# Side-chain substitutions in a minibinder against bacterial thioredoxin

The target is a bacterial thioredoxin.

Target sequence: MRLLMIAAMLLLTTTAMAEIPSATDAVISQALTSGKPTVIDLGARTCIPCKKMAPILEGLSREYRSKASVLFIDVHEDKAAASKFRVQMIPTQIFFNGQGKEVKRHVGFMDRTDIVKELKAAGLK

Starting binder sequence: SEEAFQELLRFIKENRLKPEMIRVPDKNSGKIEYYVAFIDKNGVAQAYYMIDDEEEEKEVKRRLKAL

Here is the predicted structure of the unmutated complex.
């Protein structure tokens, strides 16, 4: 006599943005302990090559959301992040394997194909 | 910072890029963001080196001119 679960339908009204929001420390920690590979792009909203990254990251984040973490950090919103990750040049992509270990980094614009290649090298199936 | 500047020099050399000093106003805050843009042979910016303030900009500019 408990077969009627009131399913609260969460209406997910997501506004698709050209850039994903800057990841918090909690989101980053969850990604690096998830068992999935992670790419973190450190950049700024005013940086031309960083702006070119934004739609690529948004698309990859959607396509691989169950298989990889695709994150962005805005170094002007999180001023400690550049020092924490030892980043002086933007954009910089840092790749982590499923055990949260950094395995590669790249400086500058990085297209979709190259990001996927490095995610596969980091453990993306 | 000397380590960061040596990273800048290495990046320019390895990728055959031209440094260009730029200032970018943030329309929302009104603050000026200072960078060295790394420009390829086609005039396309590939990366930015972050400069914290105007004093650092003057020092980076001086050192780049001495090259």
């Amino acid at each position: 006599m408990r077969l009627l679960m009131i399913a609260a339908m969460l209406l997910l009204t997501t506004t698709a943005m050209a850039e994903i929001p800057s990841a918090t420390d909690a989101v980053i920690s969850q990604a690096l302990t998830s068992g999935k590979p992670t790419v973190i792009d450190l950049g700024a909203r005013t940086c031309i090559p960083c702006k070119k990254m934004a739609p690529i990251l948004e698309g990859l984040s959607r396509e691989y959301r169950s298989k990889a973490s695709v994150l962005f950090i805005d170094v002007h919103e999180d001023k400690a992040a550049a020092s924490k990750f030892r980043v002086q040049m933007i954009p910089t992509q840092i790749f982590f394997n499923g055990q949260g270990k950094e395995v590669k980094r790249h400086v500058g614009f990085m297209d979709r194909t190259d990001i996927v290649k490095e995610l596969k090298a980091a453990g993306l199936k | 910072s000397e380590e960061a500047f040596q990273e800048l020099l290495r990046f320019i050399k390895e990728n055959r890029l031209k440094p260009e000093m730029i200032r970018v106003p943030d329309k929302n805050s009104g603050k000026i963001e200072y960078y060295v843009a790394f420009i390829d042979k086609n005039g396309v910016a590939q990366a930015y080196y972050m400069i914290d303030d105007e004093e650092e900009e003057k020092e980076v500019k001086r050192r780049l001119k001495a090259l």

All structures and outcomes described here are computed predictions, and none rests on a binding measurement.

## The first helix and the contacts around target Thr46

The first variant changes binder phenylalanine 11 to tryptophan, at a site in the first helix that rests against target Met89 and Val107. The substitution is predicted to be deleterious, so the starting design is kept. Trp11 reaches the same target residues, and the contacts do not explain the loss, although the larger ring may fit less comfortably.

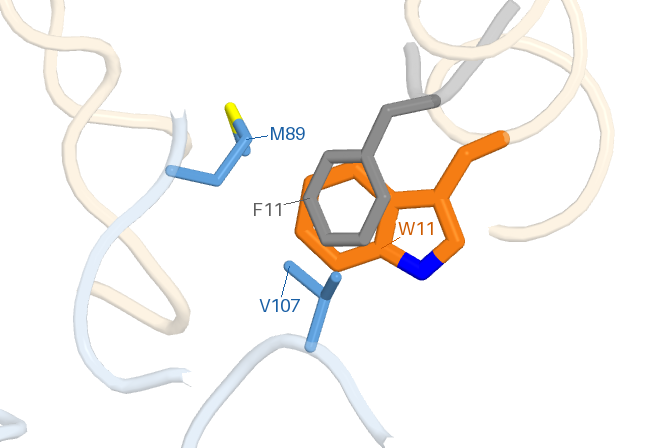
Binder phenylalanine 11 to tryptophan beside target Met89 and Val107, with the old side chain in gray, the new one in orange and target residues in blue. Here and below, any dashes link polar atoms that lie close in one sampled model; the discussion ignores those that don't recur across predictions.

In the binder's second strand, glutamate 33 to leucine replaces a residue that hydrogen-bonds to target Thr46 and lies against both Thr46 and His76. This is predicted to be strongly beneficial, and the variant becomes the best design so far. Leu33 gives up the hydrogen bond but keeps the packing, while binder Asp26 now also meets Thr46. A nonpolar side chain probably covers this surface without the cost of partly burying a charge.

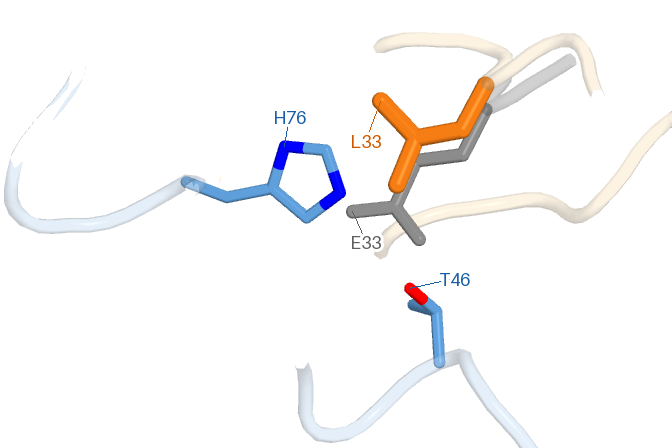
Binder glutamate 33 to leucine, with target Thr46 and His76.

With Leu33 in place, phenylalanine 11 to tyrosine again alters the binder ring facing target Met89 and Val107. The predicted effect is neutral, and the variant is not adopted. Tyr11 keeps both contacts and adds a hydrogen bond to the Val107 backbone, while binder Met50 loses touch with target Val87. The new bond may do little more than repay the cost of removing water from the hydroxyl.

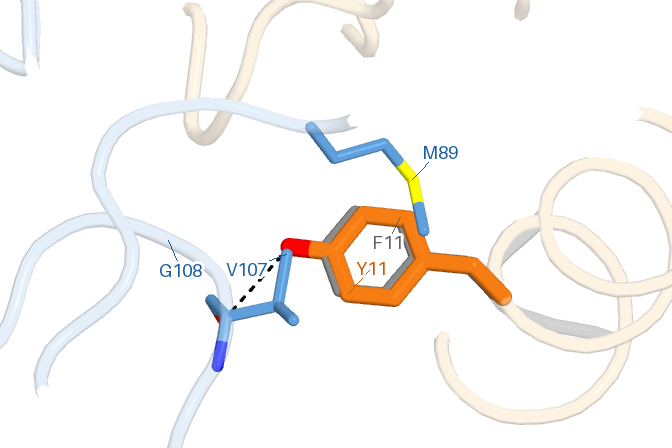
Binder phenylalanine 11 to tyrosine, with target Met89, Val107 and Gly108.

Lysine 27 to proline falls in a binder loop, where the lysine has no lasting contact with the target. It too is predicted to be neutral, and Lys27 stays. Pro27 only grazes target Thr46, and binder Asp26 ceases to touch that residue. Stiffening the loop here appears to offer little.

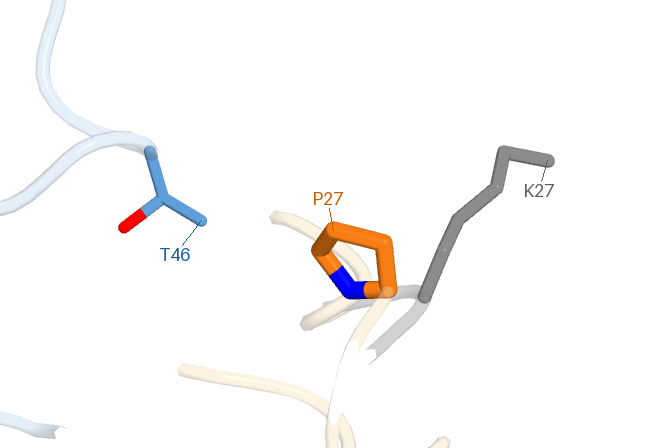
Binder lysine 27 to proline, near target Thr46.

Valine 24 to serine affects a side chain in the binder's first strand that sits against target Thr46. Relative to the best design so far, the change is predicted to be strongly deleterious. Ser24 scarcely reaches the threonine, and the contact from binder Asp26 disappears. The branched valine likely supplies a nonpolar surface that a small polar residue cannot.

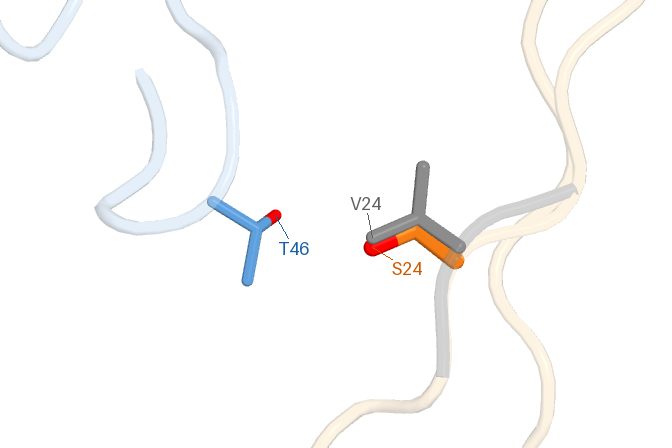
Binder valine 24 to serine, with target Thr46.

The next variant combines phenylalanine 11 to tyrosine with leucine 67 to glutamine. Binder Phe11 touches target Met89 and Val107, whereas Leu67, at the binder's C-terminus, makes no stable contact. The pair is predicted to be beneficial, and both substitutions join Leu33 in the best design so far. Tyr11 again bonds to the Val107 backbone, and binder Ala45 gains a contact with target Pro49. Since the tyrosine alone is neutral, Gln67 seems to contribute, by itself or in combination, but it remains off the interface and the contacts do not show how it acts.

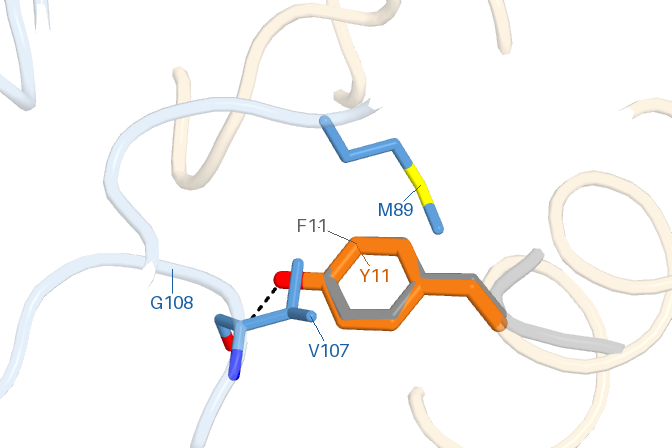
Binder phenylalanine 11 to tyrosine in the paired variant, with target Met89, Val107 and Gly108.

## The binder's sheet against the target loops

Phenylalanine 38 to aspartate puts a charge into the binder's second strand, in place of a ring that leans on target Met89. The prediction is that this is strongly deleterious. Asp38 holds no contact with the target, binder Glu7 loses Met89, and binder Tyr11 loses its bond to target Val107, although binder Leu8 now meets the methionine. A carboxylate in these nonpolar surroundings plausibly disturbs the seating of the first helix.

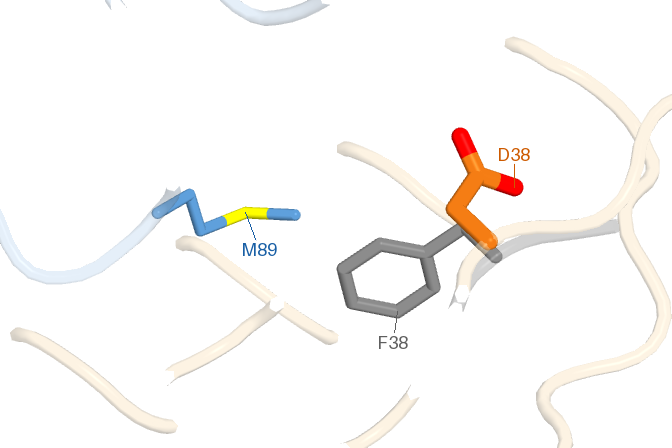
Binder phenylalanine 38 to aspartate, with target Met89.

Valine 24 to leucine enlarges the binder side chain lying against target Thr46, and is predicted to be deleterious. Despite its size, Leu24 makes only glancing contact with the threonine, and binder Ala45 parts from target Pro49. Taken with the serine result, this suggests that the site needs valine's compact shape, which also suits a strand, as well as its nonpolar character.

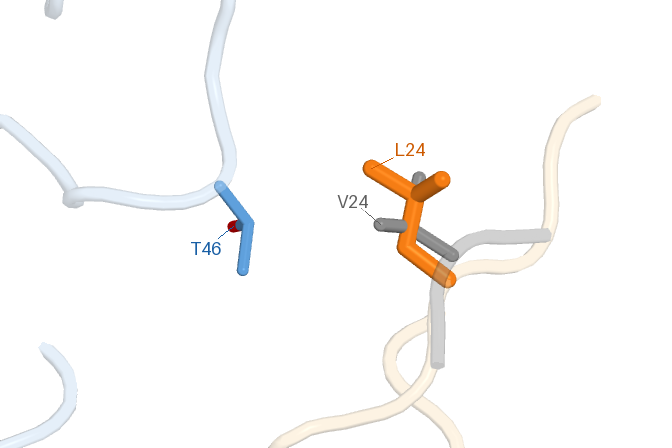
Binder valine 24 to leucine, with target Thr46.

Alanine 45 to tryptophan is next paired with methionine 50 to serine. Ala45, in a binder loop, touches target Pro49. Met50, in the binder's third strand, nestles among target Val75, Val87, Gln88 and Ile90 and forms backbone hydrogen bonds with Gln88. Together the substitutions are predicted to be strongly deleterious. Ser50 retains the bonds but none of the packing, Trp45 lies against target Ile48 instead of Pro49, and binder Tyr35 gains packing with target His76. Vacating the methionine's hydrophobic site is a likely cause, though the tryptophan may share responsibility.

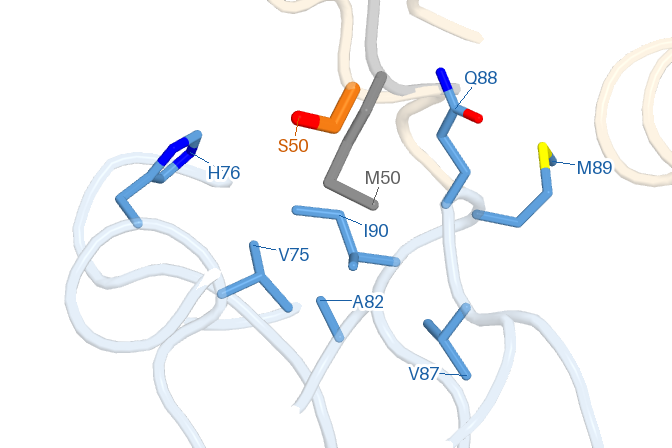
Binder methionine 50 to serine, among target residues including Val75, Val87, Gln88 and Ile90.

Valine 24 to leucine returns alongside lysine 31 to glutamate. Binder Val24 contacts target Thr46, while Lys31, in the binder's second strand, has no consistent partner. This variant is predicted to be deleterious. Leu24 only brushes Thr46, and Glu31 hardly reaches target Lys79. Binder Leu33 and Tyr35 lose their interactions with Thr46, as does binder Ala45 with target Pro49. The outcome resembles that of Leu24 alone, so any attraction between the opposite charges seems insufficient to compensate.

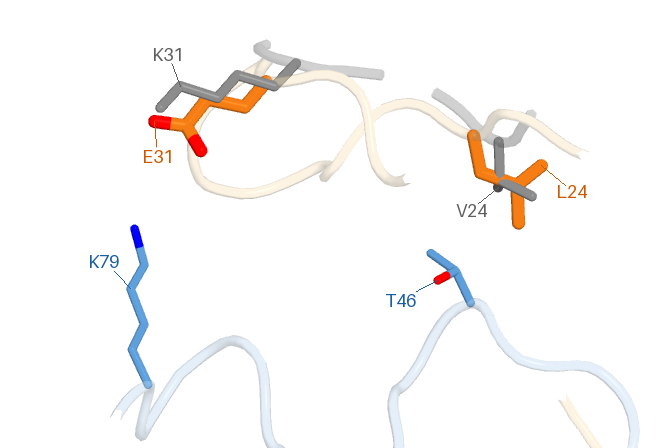
Binder valine 24 to leucine and lysine 31 to glutamate, with target Thr46 and Lys79.

## The tyrosines of the second and third strands

Another variant joins tyrosine 48 to phenylalanine with glutamate 56 to proline. Binder Tyr48 covers target Cys47 and Pro49 and pairs its backbone with that of target Ile90, while Glu56, in the binder's second helix, has no regular target contact. The combination is predicted to be strongly deleterious. No reliable bound arrangement emerges, so new contacts cannot be assigned. Proline may disrupt the helix, or the tyrosine hydroxyl may matter, and this variant cannot separate the two.

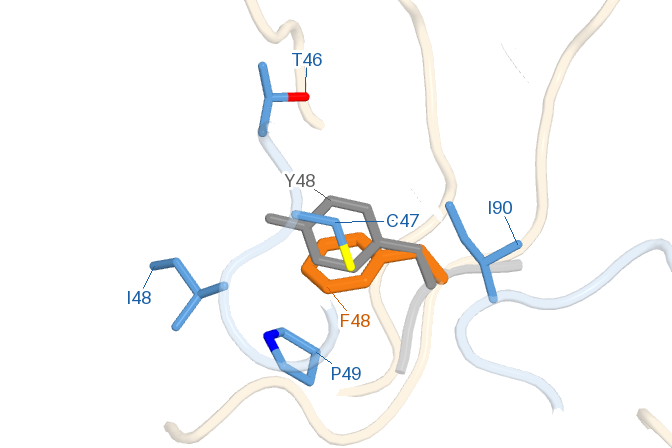
Binder tyrosine 48 to phenylalanine, with target residues including Cys47, Pro49 and Ile90.

Tyrosine 48 to histidine changes only the binder ring over target Cys47 and Pro49. A deleterious effect is predicted. His48 preserves both contacts and the backbone bond to target Ile90, but binder Ala45 no longer meets Pro49. The smaller, more polar ring probably covers this nonpolar patch less well.

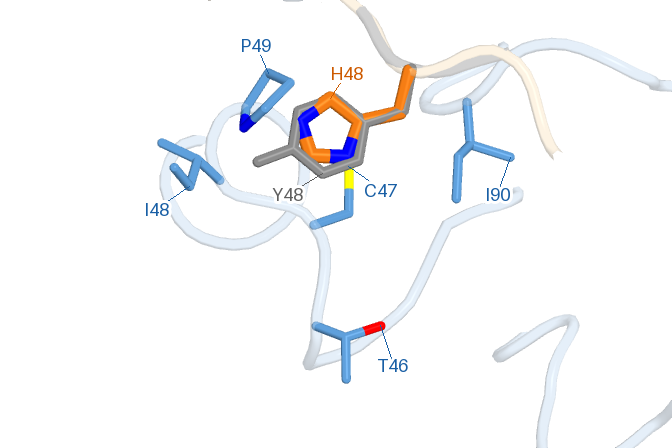
Binder tyrosine 48 to histidine, with target residues including Cys47, Pro49 and Ile90.

In the binder's second strand, tyrosine 35 to phenylalanine removes the hydroxyl from a residue that hydrogen-bonds to target Thr46 and His76 in the best design so far. The substitution is predicted to be strongly deleterious. Both bonds vanish and Phe35 merely skims His76. Binder Val24 and Ala45 also lose their respective contacts with target Thr46 and Pro49. The hydroxyl thus appears to be an anchor that helps position other parts of the interface.

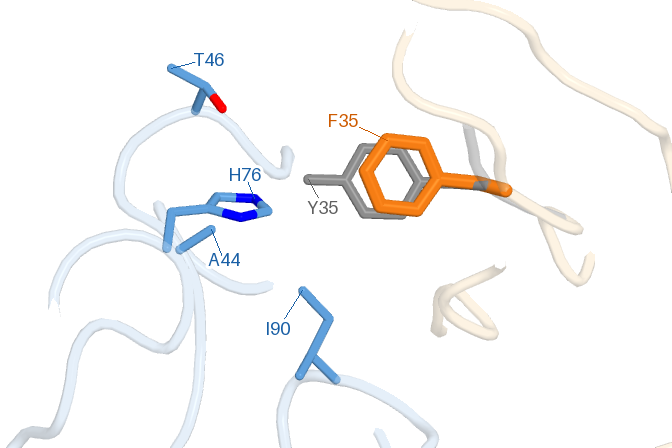
Binder tyrosine 35 to phenylalanine, with target Ala44, Thr46, His76 and Ile90.

Glutamine 46 to arginine and tyrosine 49 to asparagine are made together in the binder's third strand. Gln46 pairs through its backbone with target Phe109, and Tyr49 lies across target Gln88 and Met89. The result is predicted to be strongly deleterious, and the complex cannot be modelled with confidence. Losing the ring might weaken both the packing and the strand, but the added charge could also be responsible.

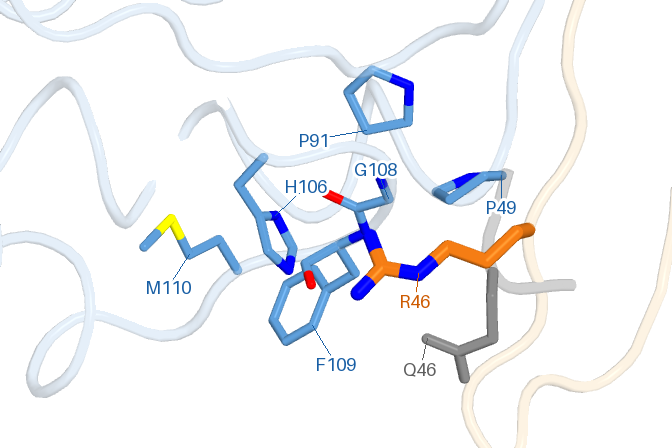
Binder glutamine 46 to arginine, with the variant overlaid on the earlier design's pose, near target residues including Pro49, Pro91 and Phe109.

In the same strand, tyrosine 49 to histidine accompanies methionine 50 to tyrosine. The original tyrosine touches target Gln88 and Met89, and the methionine touches target Val75, Val87, Gln88 and Ile90. This pair is predicted to be deleterious. Both new residues keep those partners, and Tyr50 adds contact with target His76 and a hydrogen bond to the Val87 backbone. Binder Tyr35 also gains packing with His76, but binder Ala4 loses Gln88 and binder Ala45 loses target Pro49. The bulkier Tyr50 may shift the binder, or His49 may pack less well; the added contacts alone would be a misleading guide.

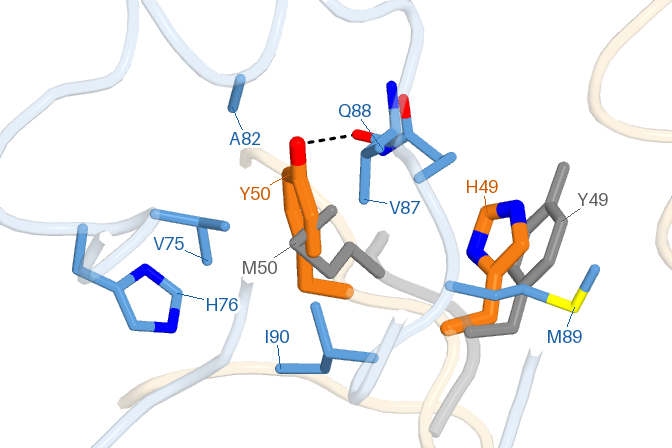
Binder methionine 50 to tyrosine and tyrosine 49 to histidine, with target residues including Val75, His76, Val87, Gln88 and Met89.

## The surfaces around target Met89 and His76

Glutamate 7 to glutamine is combined with leucine 33 to methionine. Binder Glu7 rests on target Met89, and binder Leu33 on target Thr46 and His76. The variant is predicted to be neutral and is not carried forward. Gln7 still meets Met89, while Met33 retains only His76. Unless opposing effects cancel, the charge at position 7 seems dispensable and position 33 seems to accept another flexible nonpolar residue.

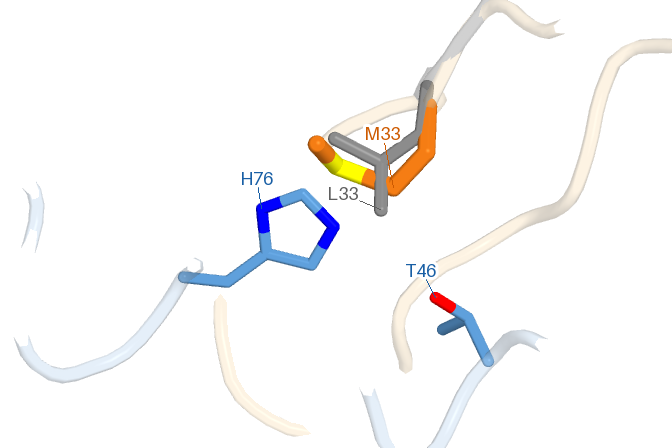
Binder leucine 33 to methionine, with target Thr46 and His76.

Phenylalanine 38 to leucine exchanges the binder ring beside target Met89 for a smaller aliphatic group. Predicted to be beneficial, the substitution enters the best design so far. Leu38 has only marginal contact with Met89, so direct contacts do not account for the gain. Given the aspartate result, the position may need a hydrophobic residue mainly for packing within the binder, where leucine could fit more easily.

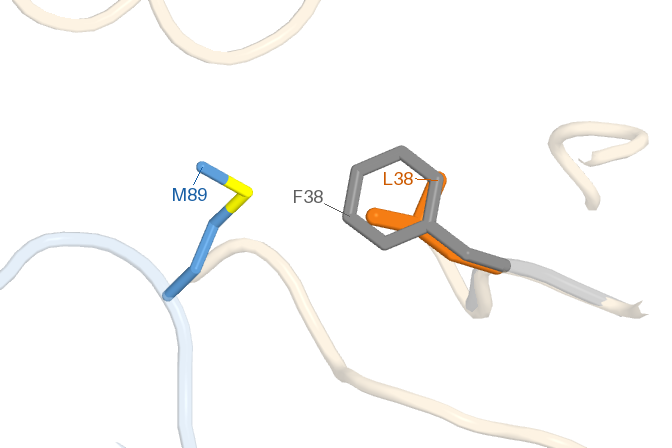
Binder phenylalanine 38 to leucine, with target Met89.

On this background, leucine 33 to tyrosine is paired with tyrosine 35 to glutamine. Both original binder residues engage target Thr46 and His76, Leu33 by packing and Tyr35 by hydrogen bonds. The effect is predicted to be deleterious. Tyr33 retains only His76, and Gln35 scarcely reaches it and makes neither bond. Binder Val24 and Asp26 lose Thr46, and binder Ala45 loses target Pro49. The resemblance to the Phe35 variant points to the missing Tyr35 bonds, although neither substitution is tested alone.

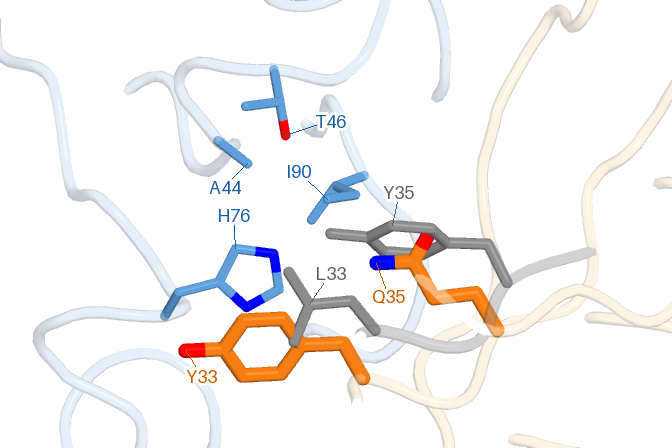
Binder tyrosine 35 to glutamine and leucine 33 to tyrosine, with target Ala44, Thr46, His76 and Ile90.

## The interface as a whole

The best design overall carries phenylalanine 11 to tyrosine, glutamate 33 to leucine, phenylalanine 38 to leucine and leucine 67 to glutamine. Together these are predicted to be strongly beneficial relative to the start, and the interface is modelled with confidence.

Final binder sequence: SEEAFQELLRYIKENRLKPEMIRVPDKNSGKILYYVALIDKNGVAQAYYMIDDEEEEKEVKRRLKAQ

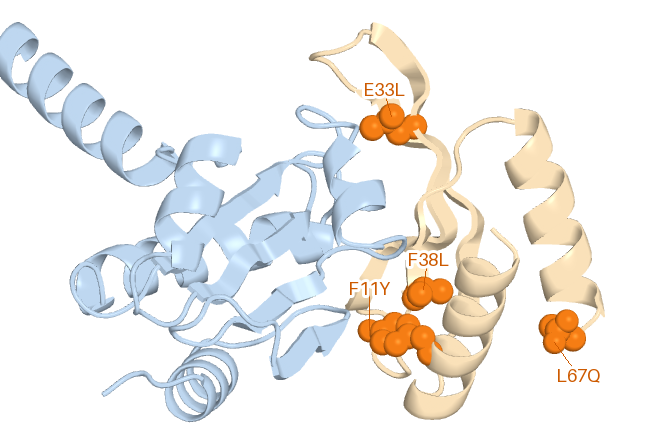
The whole final complex, with the target in pale blue, the binder in pale orange and the side chains that differ from the start as orange spheres.

The predictions favor a binder whose third strand makes backbone hydrogen bonds from positions 46, 48 and 50 to target Phe109, Ile90 and Gln88, respectively. Along that strand they favor Tyr48 over target Cys47 and Pro49. On the evidence of paired substitutions only, they also favor keeping Tyr49 against target Gln88 and Met89, and Met50 against target Val75 and Ile90.

Around target Thr46 and His76, the preferred binder offers a compact valine at 24, a nonpolar residue such as leucine at 33 and a hydrogen-bonding tyrosine at 35. Near target Met89, leucine is preferred at binder position 38, while position 11 accepts phenylalanine or tyrosine, the latter gaining an advantage when accompanied by Gln67.

The changes to avoid in the binder are removal of the Tyr35 hydroxyl, aspartate at 38, glutamate at 33, serine or leucine at 24, histidine at 48 and tryptophan at 11. Overall, the predictions favor closely fitting nonpolar side chains around well-placed hydrogen bonds, and they give no consistent reward for extra bulk or additional contacts.